The starting design is an 85-residue minibinder that lays two helices against a helical face of its target, an antibiotic biosynthesis monooxygenase family protein from Tahibacter. All structures and binding effects described here are computed, not measured.

Target sequence: MSADGEIHITIWEFQVPEEHREAFEKHYGPNGTWAALFRRGEGHLGTSLLRNTDAPGRYFTIDRWQSESHYAAFRQAYATQYQAIDQICEELTAGEHHIGTFIDIQ

Starting design: SFFHGISSEETREFLKMMDQAIKVILDMDDLLQAAKSSSSSSSSSSSSSSSSSSSSDVERRLQQKQQELQAFMARKAARRAAEEA

Structure prediction before any mutation:
């Protein structure tokens, strides 16, 4: 049943100035803008937002997808919306770093 | 200080405009999805009689949303240009 693909995980790191943190958490959190966009794609399993306890302006997002193919299909189907939202949301951050893509080893 | 107060107020106003622009993008996608599920009888262009005008409301609402987004992008571009000068 679940042998069609391994869980695909994307992780991003962000540096966020203090005056933007409330808005950043709203948009990047599990019930925020990005989660709402991703939920329109088949196979999105959820978004986690992590705030570093030792460095309050440092955050990670973790997105889980049912498979790499589901993530790729989302990227193709929603590329325009993704880009438009990204151009708006990049005003919130001082830095963005793609940590990588991963397979959730069970 | 007064200068910090003005900068903070400008930041809050820009953040509110960002929220509105993001909502516009998501609303446009919702309108497009609703139009796809709608059973409107739009005819093809081959010499058939014209259909009713029910789909024009969706198109008008999409056009309005596009205008709102364009206004935000123009304000963003102007803000960026001011920062570079």
């Amino acid at each position: 049943m679940s042998a069609d693909g391994e869980i695909h995980i994307t992780i991003w790191e962000f540096q966020v100035p203090e005056e933007h943190r409330e808005a950043f958490e709203k948009h990047y959190g599990p019930n925020g803008t990005w989660a709402a966009l991703f939920r329109r794609g088949e196979g999105h399993l959820g978004t986690s937002l992590l705030r570093n306890t030792d460095a309050p302006g440092r955050y990670f997002t973790i997105d889980r997808w049912q498979s790499e193919s589901h993530y790729a299909a989302f990227r193709q189907a929603y590329a325009t919306q993704y880009q438009a939202i990204d151009q708006i949301c990049e005003e919130l951050t001082a830095g963005e770093h793609h940590i990588g893509t991963f397979i959730d080893i069970q | 200080s007064f200068f910090h107060g003005i900068s903070s107020e400008e930041t809050r106003e820009f953040l509110k405009m960002m929220d509105q622009a993001i909502k516009v993008i998501l609303d446009m996608d919702d309108l497009l999805q609703a139009a796809k599920s709608s059973s409107s009888s739009s005819s093809s262009s081959s010499s058939s009689s014209s259909s009713s005008s029910s789909s024009s409301d969706v198109e008008r609402r999409l056009q309005q949303k596009q205008q709102e987004l364009q206004a935000f992008m123009a304000r963003k571009a102007a803000r960026r240009a001011a920062e570079e000068a």

The binder's first helix supplies most of the interface. Its F14, L15, M18, I22 and I25 form a nonpolar stripe across the target's A23, H27, T33, A84, I85, I88, E91 and L92. Binder D19 pairs with target K26 and hydrogen-bonds to H27, while binder L26, D29 and D30 gather around target R40. From the second helix, F72 and M73 rest on the target's I88, and K76 and R80 reach the acidic patch formed by its E90 and E91.

## Variant 1: L15→Y

In terms of predicted binding, L15→Y is neither a gain nor a loss relative to the running best, here the starting design. Leucine touches the target's A23. Tyrosine keeps that contact, extends to H20 and L92, and hydrogen-bonds to H20 and the backbone of E19. These additions bring no net benefit, and leucine stays.

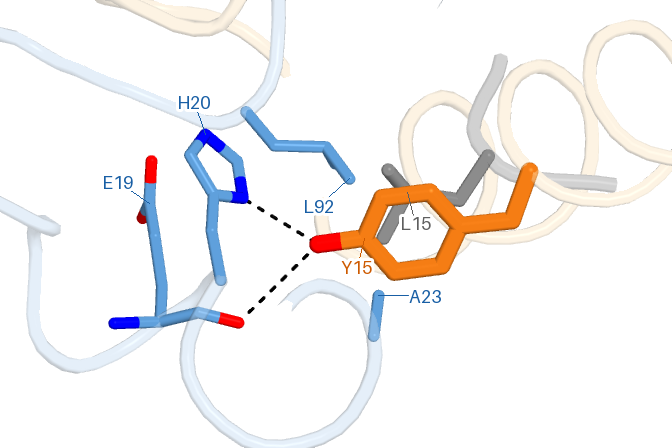
L15→Y beside target E19, H20, A23 and L92, with the old side chain gray, the new one orange and target residues blue. In every panel, a dashed line is a polar contact in that particular model; only those that persist from model to model count as bonds in the text.

## Variant 2: F2→W

With F2→W in place, the target is predicted to be engaged about as well as by the running best. This position lies in a loop near the binder's N-terminus, where neither aromatic side chain makes lasting contact with the target.

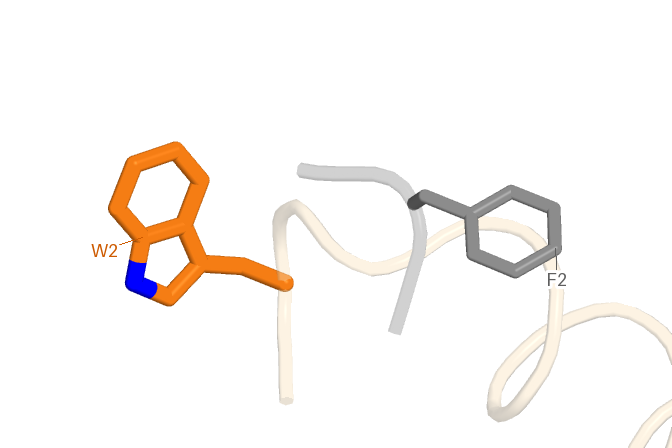
F2→W, with the old binder superposed on the new pose and no target residue near enough to draw.

## Variant 3: I25→M

The bottom line on I25→M is poorer predicted binding. Isoleucine, on the first helix, lies against the target's A84, I85 and I88. Methionine keeps A84 and I85 but exchanges I88 for Q81, and binder M73 also shifts from target I88 to Q87. A long, flexible side chain may fit this spot less well than a compact, branched one.

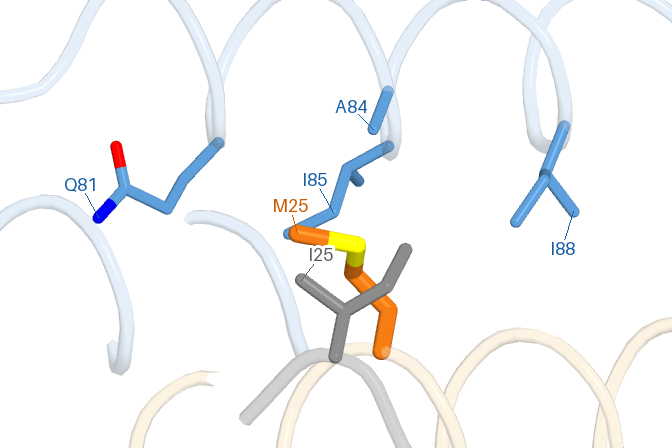
I25→M beside target Q81, A84, I85 and I88.

## Variant 4: M18→L

M18→L is computed to be neither a gain nor a loss in binding. Methionine, midway along the nonpolar stripe, meets the target's I88, E91 and L92; leucine retains I88 and L92 and trades E91 for H27. The two similarly sized side chains appear interchangeable, and methionine is kept.

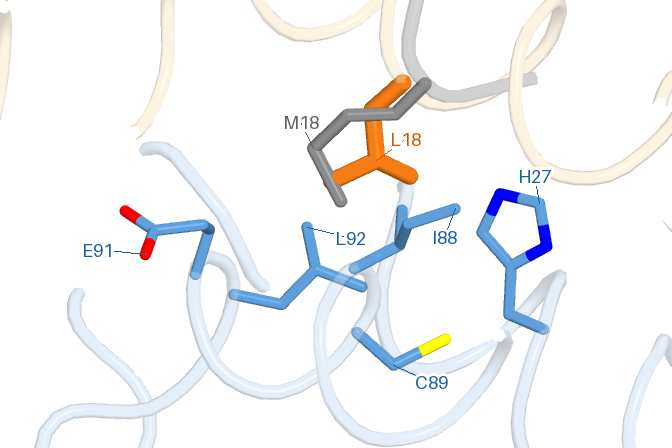
M18→L among target H27, I88, C89, E91 and L92.

## Variant 5: L15→G

With L15→G in place, the target is predicted to be engaged worse than by the running best. The variant has no reliable placement on the target, so its contacts cannot be read. Glycine removes the side chain that covered target A23 and tends to destabilize helices, and either effect could be responsible.

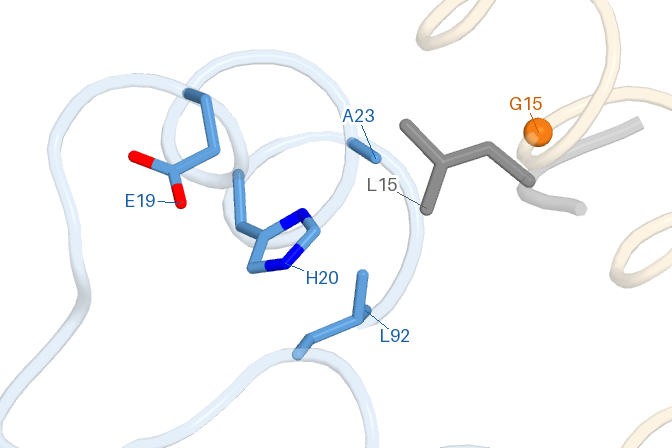
L15→G near target E19, H20, A23 and L92.

## Variant 6: I25→V

The bottom line on I25→V is improved predicted binding. Valine touches the target's Q81, A84 and I85 and gives up I88, just as methionine did, so those partners alone cannot explain the gain. Its smaller size may let the helix settle closer: binder A21 now reaches target I88, and binder K76 lies against target E90. This variant becomes the running best.

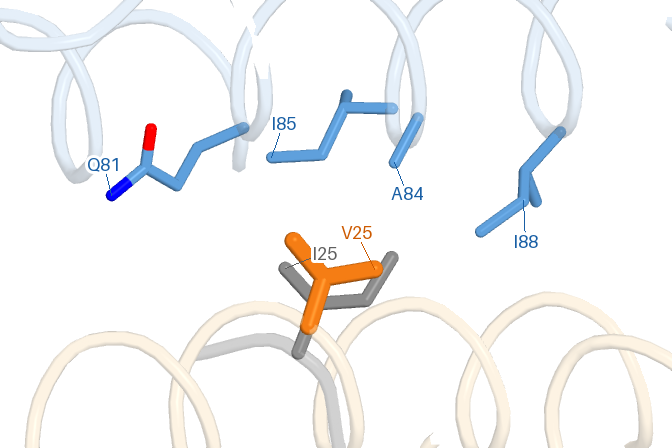
I25→V beside target Q81, A84, I85 and I88.

## Variant 7: A21→L

In terms of predicted binding, A21→L is a large step backward from the running best. Alanine, on the first helix, sits directly against the target's I88, and with leucine no dependable binding arrangement emerges. The gap probably has too little room for the larger side chain.

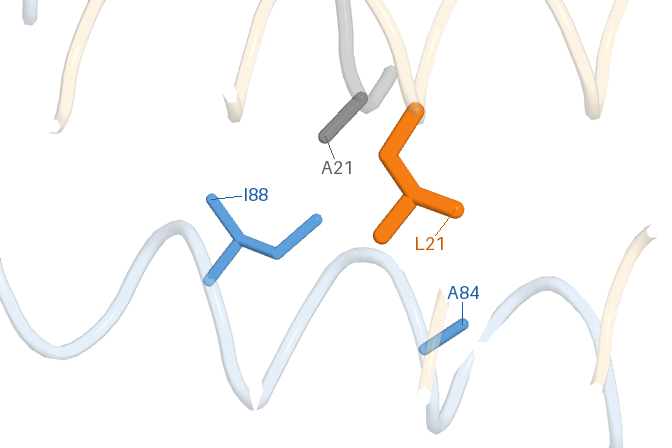
A21→L next to target A84 and I88.

## Variant 8: F72→L

With F72→L in place, modelled engagement of the target is far worse than with the running best. Phenylalanine reaches from the second helix to the target's I88, whereas leucine finds no steady partner. Binder K76 also ceases to lie against target E90, suggesting that the ring helps position this helix.

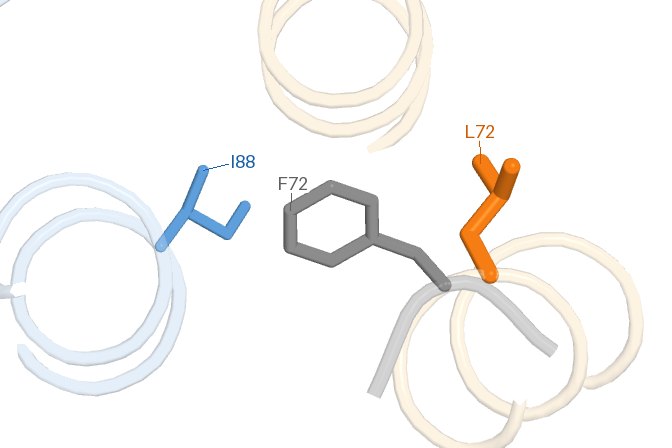
F72→L opposite target I88.

## Variant 9: M18→Y

The bottom line on M18→Y is much poorer predicted binding. In the running best, methionine nestles against the target's I88 and L92; the tyrosine variant cannot be placed with confidence. Since leucine was tolerated earlier, the likely difficulty is fitting a rigid ring and its polar hydroxyl into a space suited to aliphatic side chains.

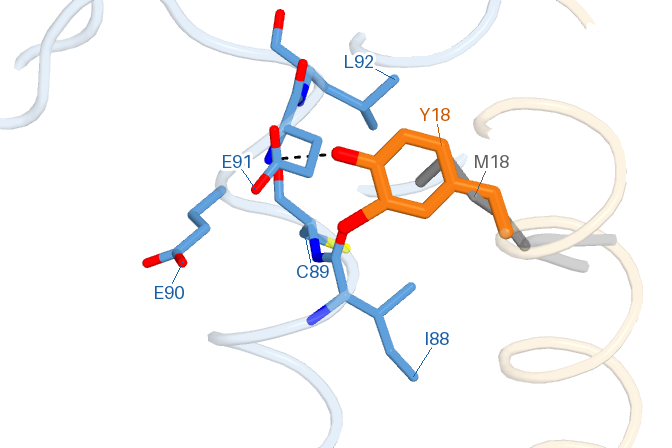
M18→Y near target I88, C89, E90, E91 and L92.

## Variant 10: F72→V

For computed binding, F72→V is a major step backward. Valine, shorter still than leucine, also loses the contact with target I88. Binder K76 forfeits both its salt bridge to target E90 and its hydrogen bond to the backbone of Q87. Nonpolar character alone seems insufficient without the reach of the ring.

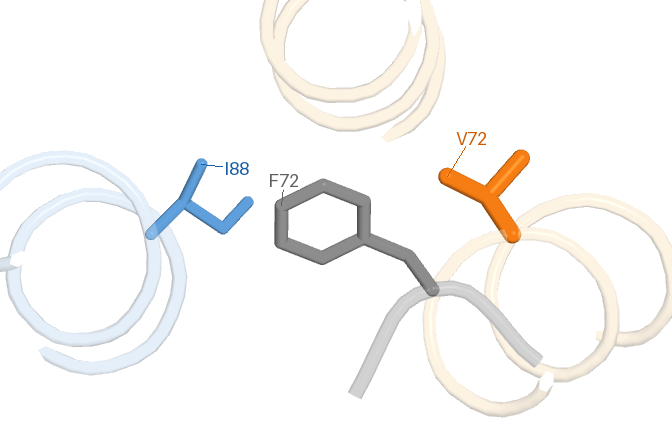
F72→V opposite target I88.

## Variant 11: L26→T

With L26→T in place, the target is predicted to be engaged worse than by the running best. Leucine, on the first helix, lies along the target's R40 and forms a backbone hydrogen bond with it, while threonine only grazes that residue. Binder K76 also loses its packing against target E90. Threonine's branching close to the backbone may sit awkwardly in this turn of helix.

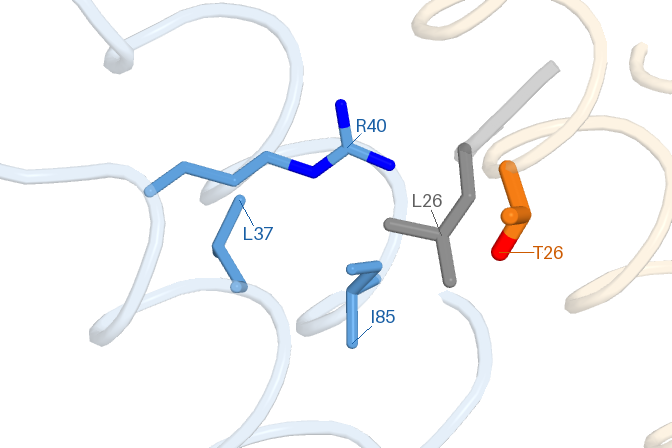
L26→T near target L37, R40 and I85.

## Variant 12: D30→T

The bottom line on D30→T is poorer expected binding. Aspartate, further along the first helix, forms a salt bridge with the target's R40. Threonine offers a hydrogen bond instead, and a neutral hydroxyl is probably a weaker partner for arginine than a carboxylate is.

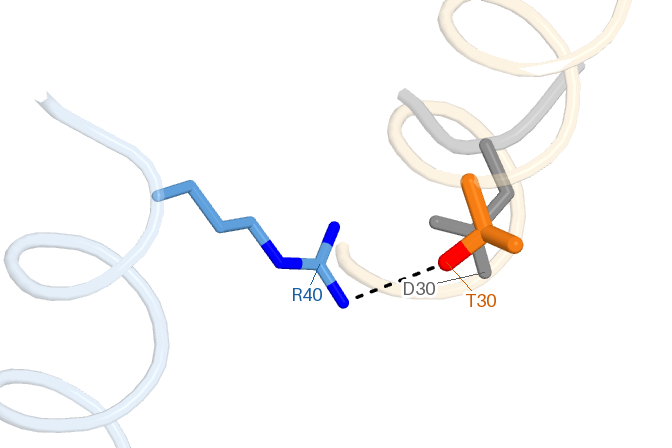
D30→T facing target R40.

## Variant 13: A21→S

In terms of predicted binding, A21→S is a step backward from the running best. Both residues touch the target's I88, so the contacts do not account for the difference. Serine may pay for holding a hydroxyl against a nonpolar side chain, and it favors helices less than alanine does.

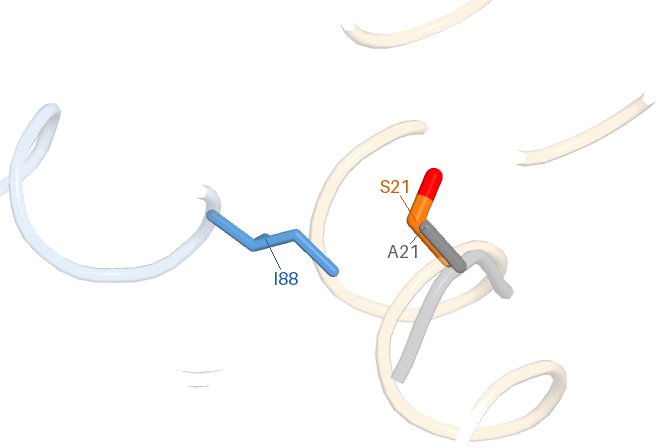
A21→S against target I88.

## Variant 14: L26→N

With L26→N in place, the target is predicted to be engaged about as well as by the running best. Asparagine gives up leucine's close association with target R40 and merely brushes R40 and I85. Weakened contact with R40 therefore cannot by itself explain the threonine result; side-chain shape may matter, since asparagine branches at the same point as leucine. Leucine is retained.

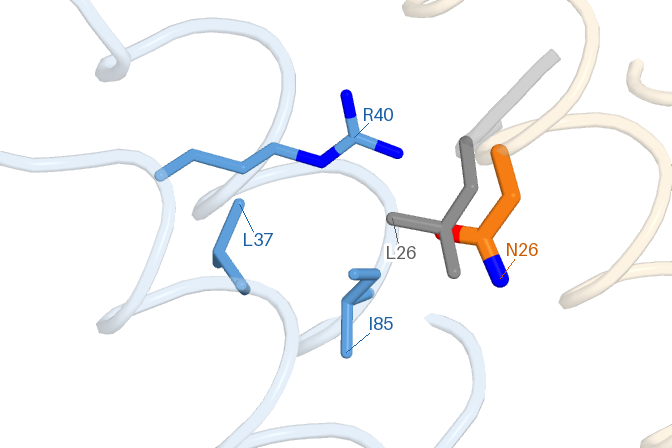
L26→N near target L37, R40 and I85.

## Variant 15: F72→Q

The bottom line on F72→Q is much poorer predicted binding. The ring that covered target I88 gives way to a flexible, polar side chain, and the complex no longer has a trustworthy modelled arrangement. An amide is presumably a poor substitute against isoleucine's hydrocarbon surface.

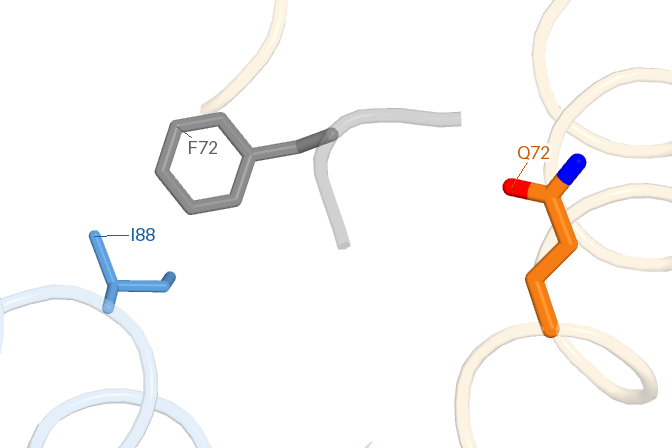
F72→Q opposite target I88, with the variant superposed on the earlier design's pose.

## Variant 16: I22→L

In terms of predicted binding, I22→L is an improvement over the running best. Isoleucine, within the nonpolar stripe, contacts the target's H27, T33 and I88, and leucine keeps these while adding I85 and C89. Binder L15 also gains target H20, and binder L26 gains target L37. Moving the branch outward apparently fills the pocket better at the same volume. The change joins I25→V in the running best.

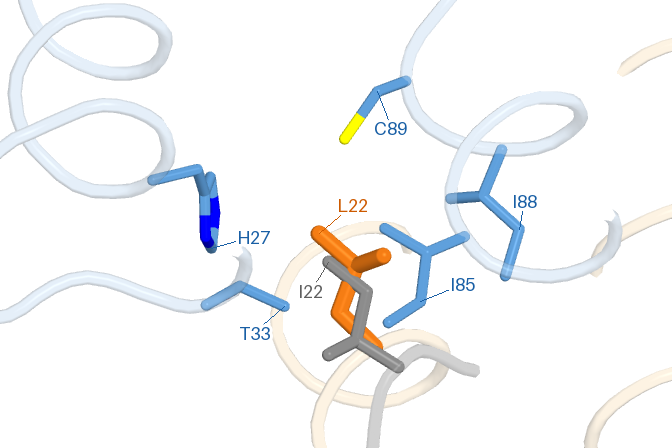
I22→L among target H27, T33, I85, I88 and C89.

## Variant 17: F72→Y

With F72→Y in place, the target is predicted to be engaged worse than by the running best. Tyrosine preserves the contact with target I88, and binder R79 gains a salt bridge to target E91, although binder L15 loses target H20. These shifts do not clearly explain the decline. The added hydroxyl may be poorly accommodated, and phenylalanine stays.

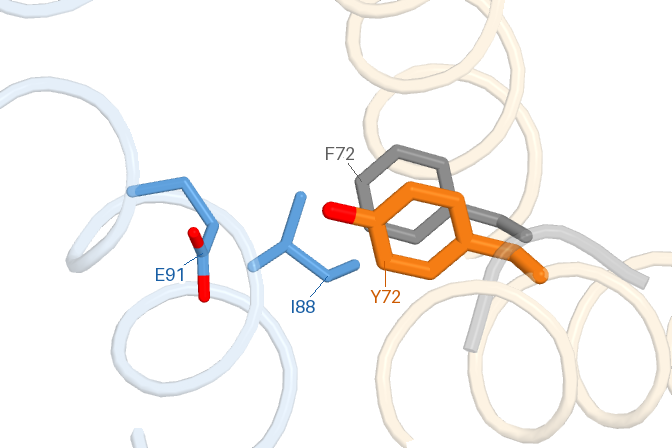
F72→Y beside target I88 and E91.

## The resulting design

The best design overall carries I25→V + I22→L. It is predicted to bind far better than the starting design, and its interface is modelled with confidence.

Final sequence: SFFHGISSEETREFLKMMDQALKVVLDMDDLLQAAKSSSSSSSSSSSSSSSSSSSSDVERRLQQKQQELQAFMARKAARRAAEEA

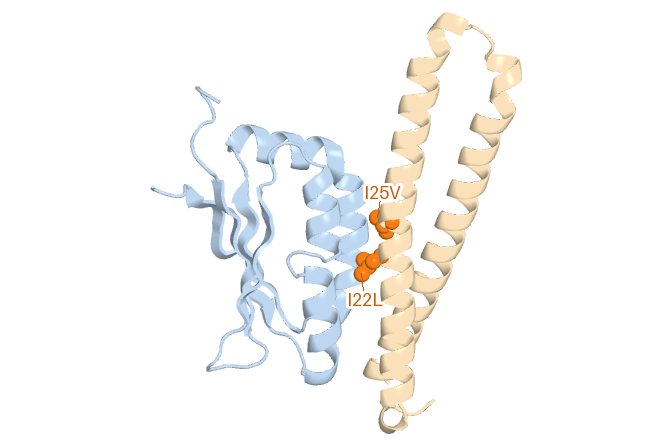
The final complex, with the target pale blue, the binder pale orange and the side chains that differ from the start as orange spheres.

The predictions favor a binder that fits closely around the target's I88 and its neighbors. On the first helix, this means leucine at 22 reaching toward target I85 and C89, compact valine at 25, alanine at 21, and methionine or leucine at 18. Binder position 15 accepts leucine or tyrosine over target A23. On the second helix, phenylalanine at 72 outperforms every replacement tried, with tyrosine the least costly.

Around this core, the modelled interface pairs opposite charges. Aspartate at binder position 30 is preferred to threonine for target R40, and nearby position 26 takes leucine or asparagine. Binder D19, D29, K76 and R80 also form salt bridges, though their contributions remain untested. The predictions argue against added bulk or polarity at 21, tyrosine at 18, methionine at 25, glycine at 15, threonine at 26 or 30, and above all the loss of the aromatic ring at 72.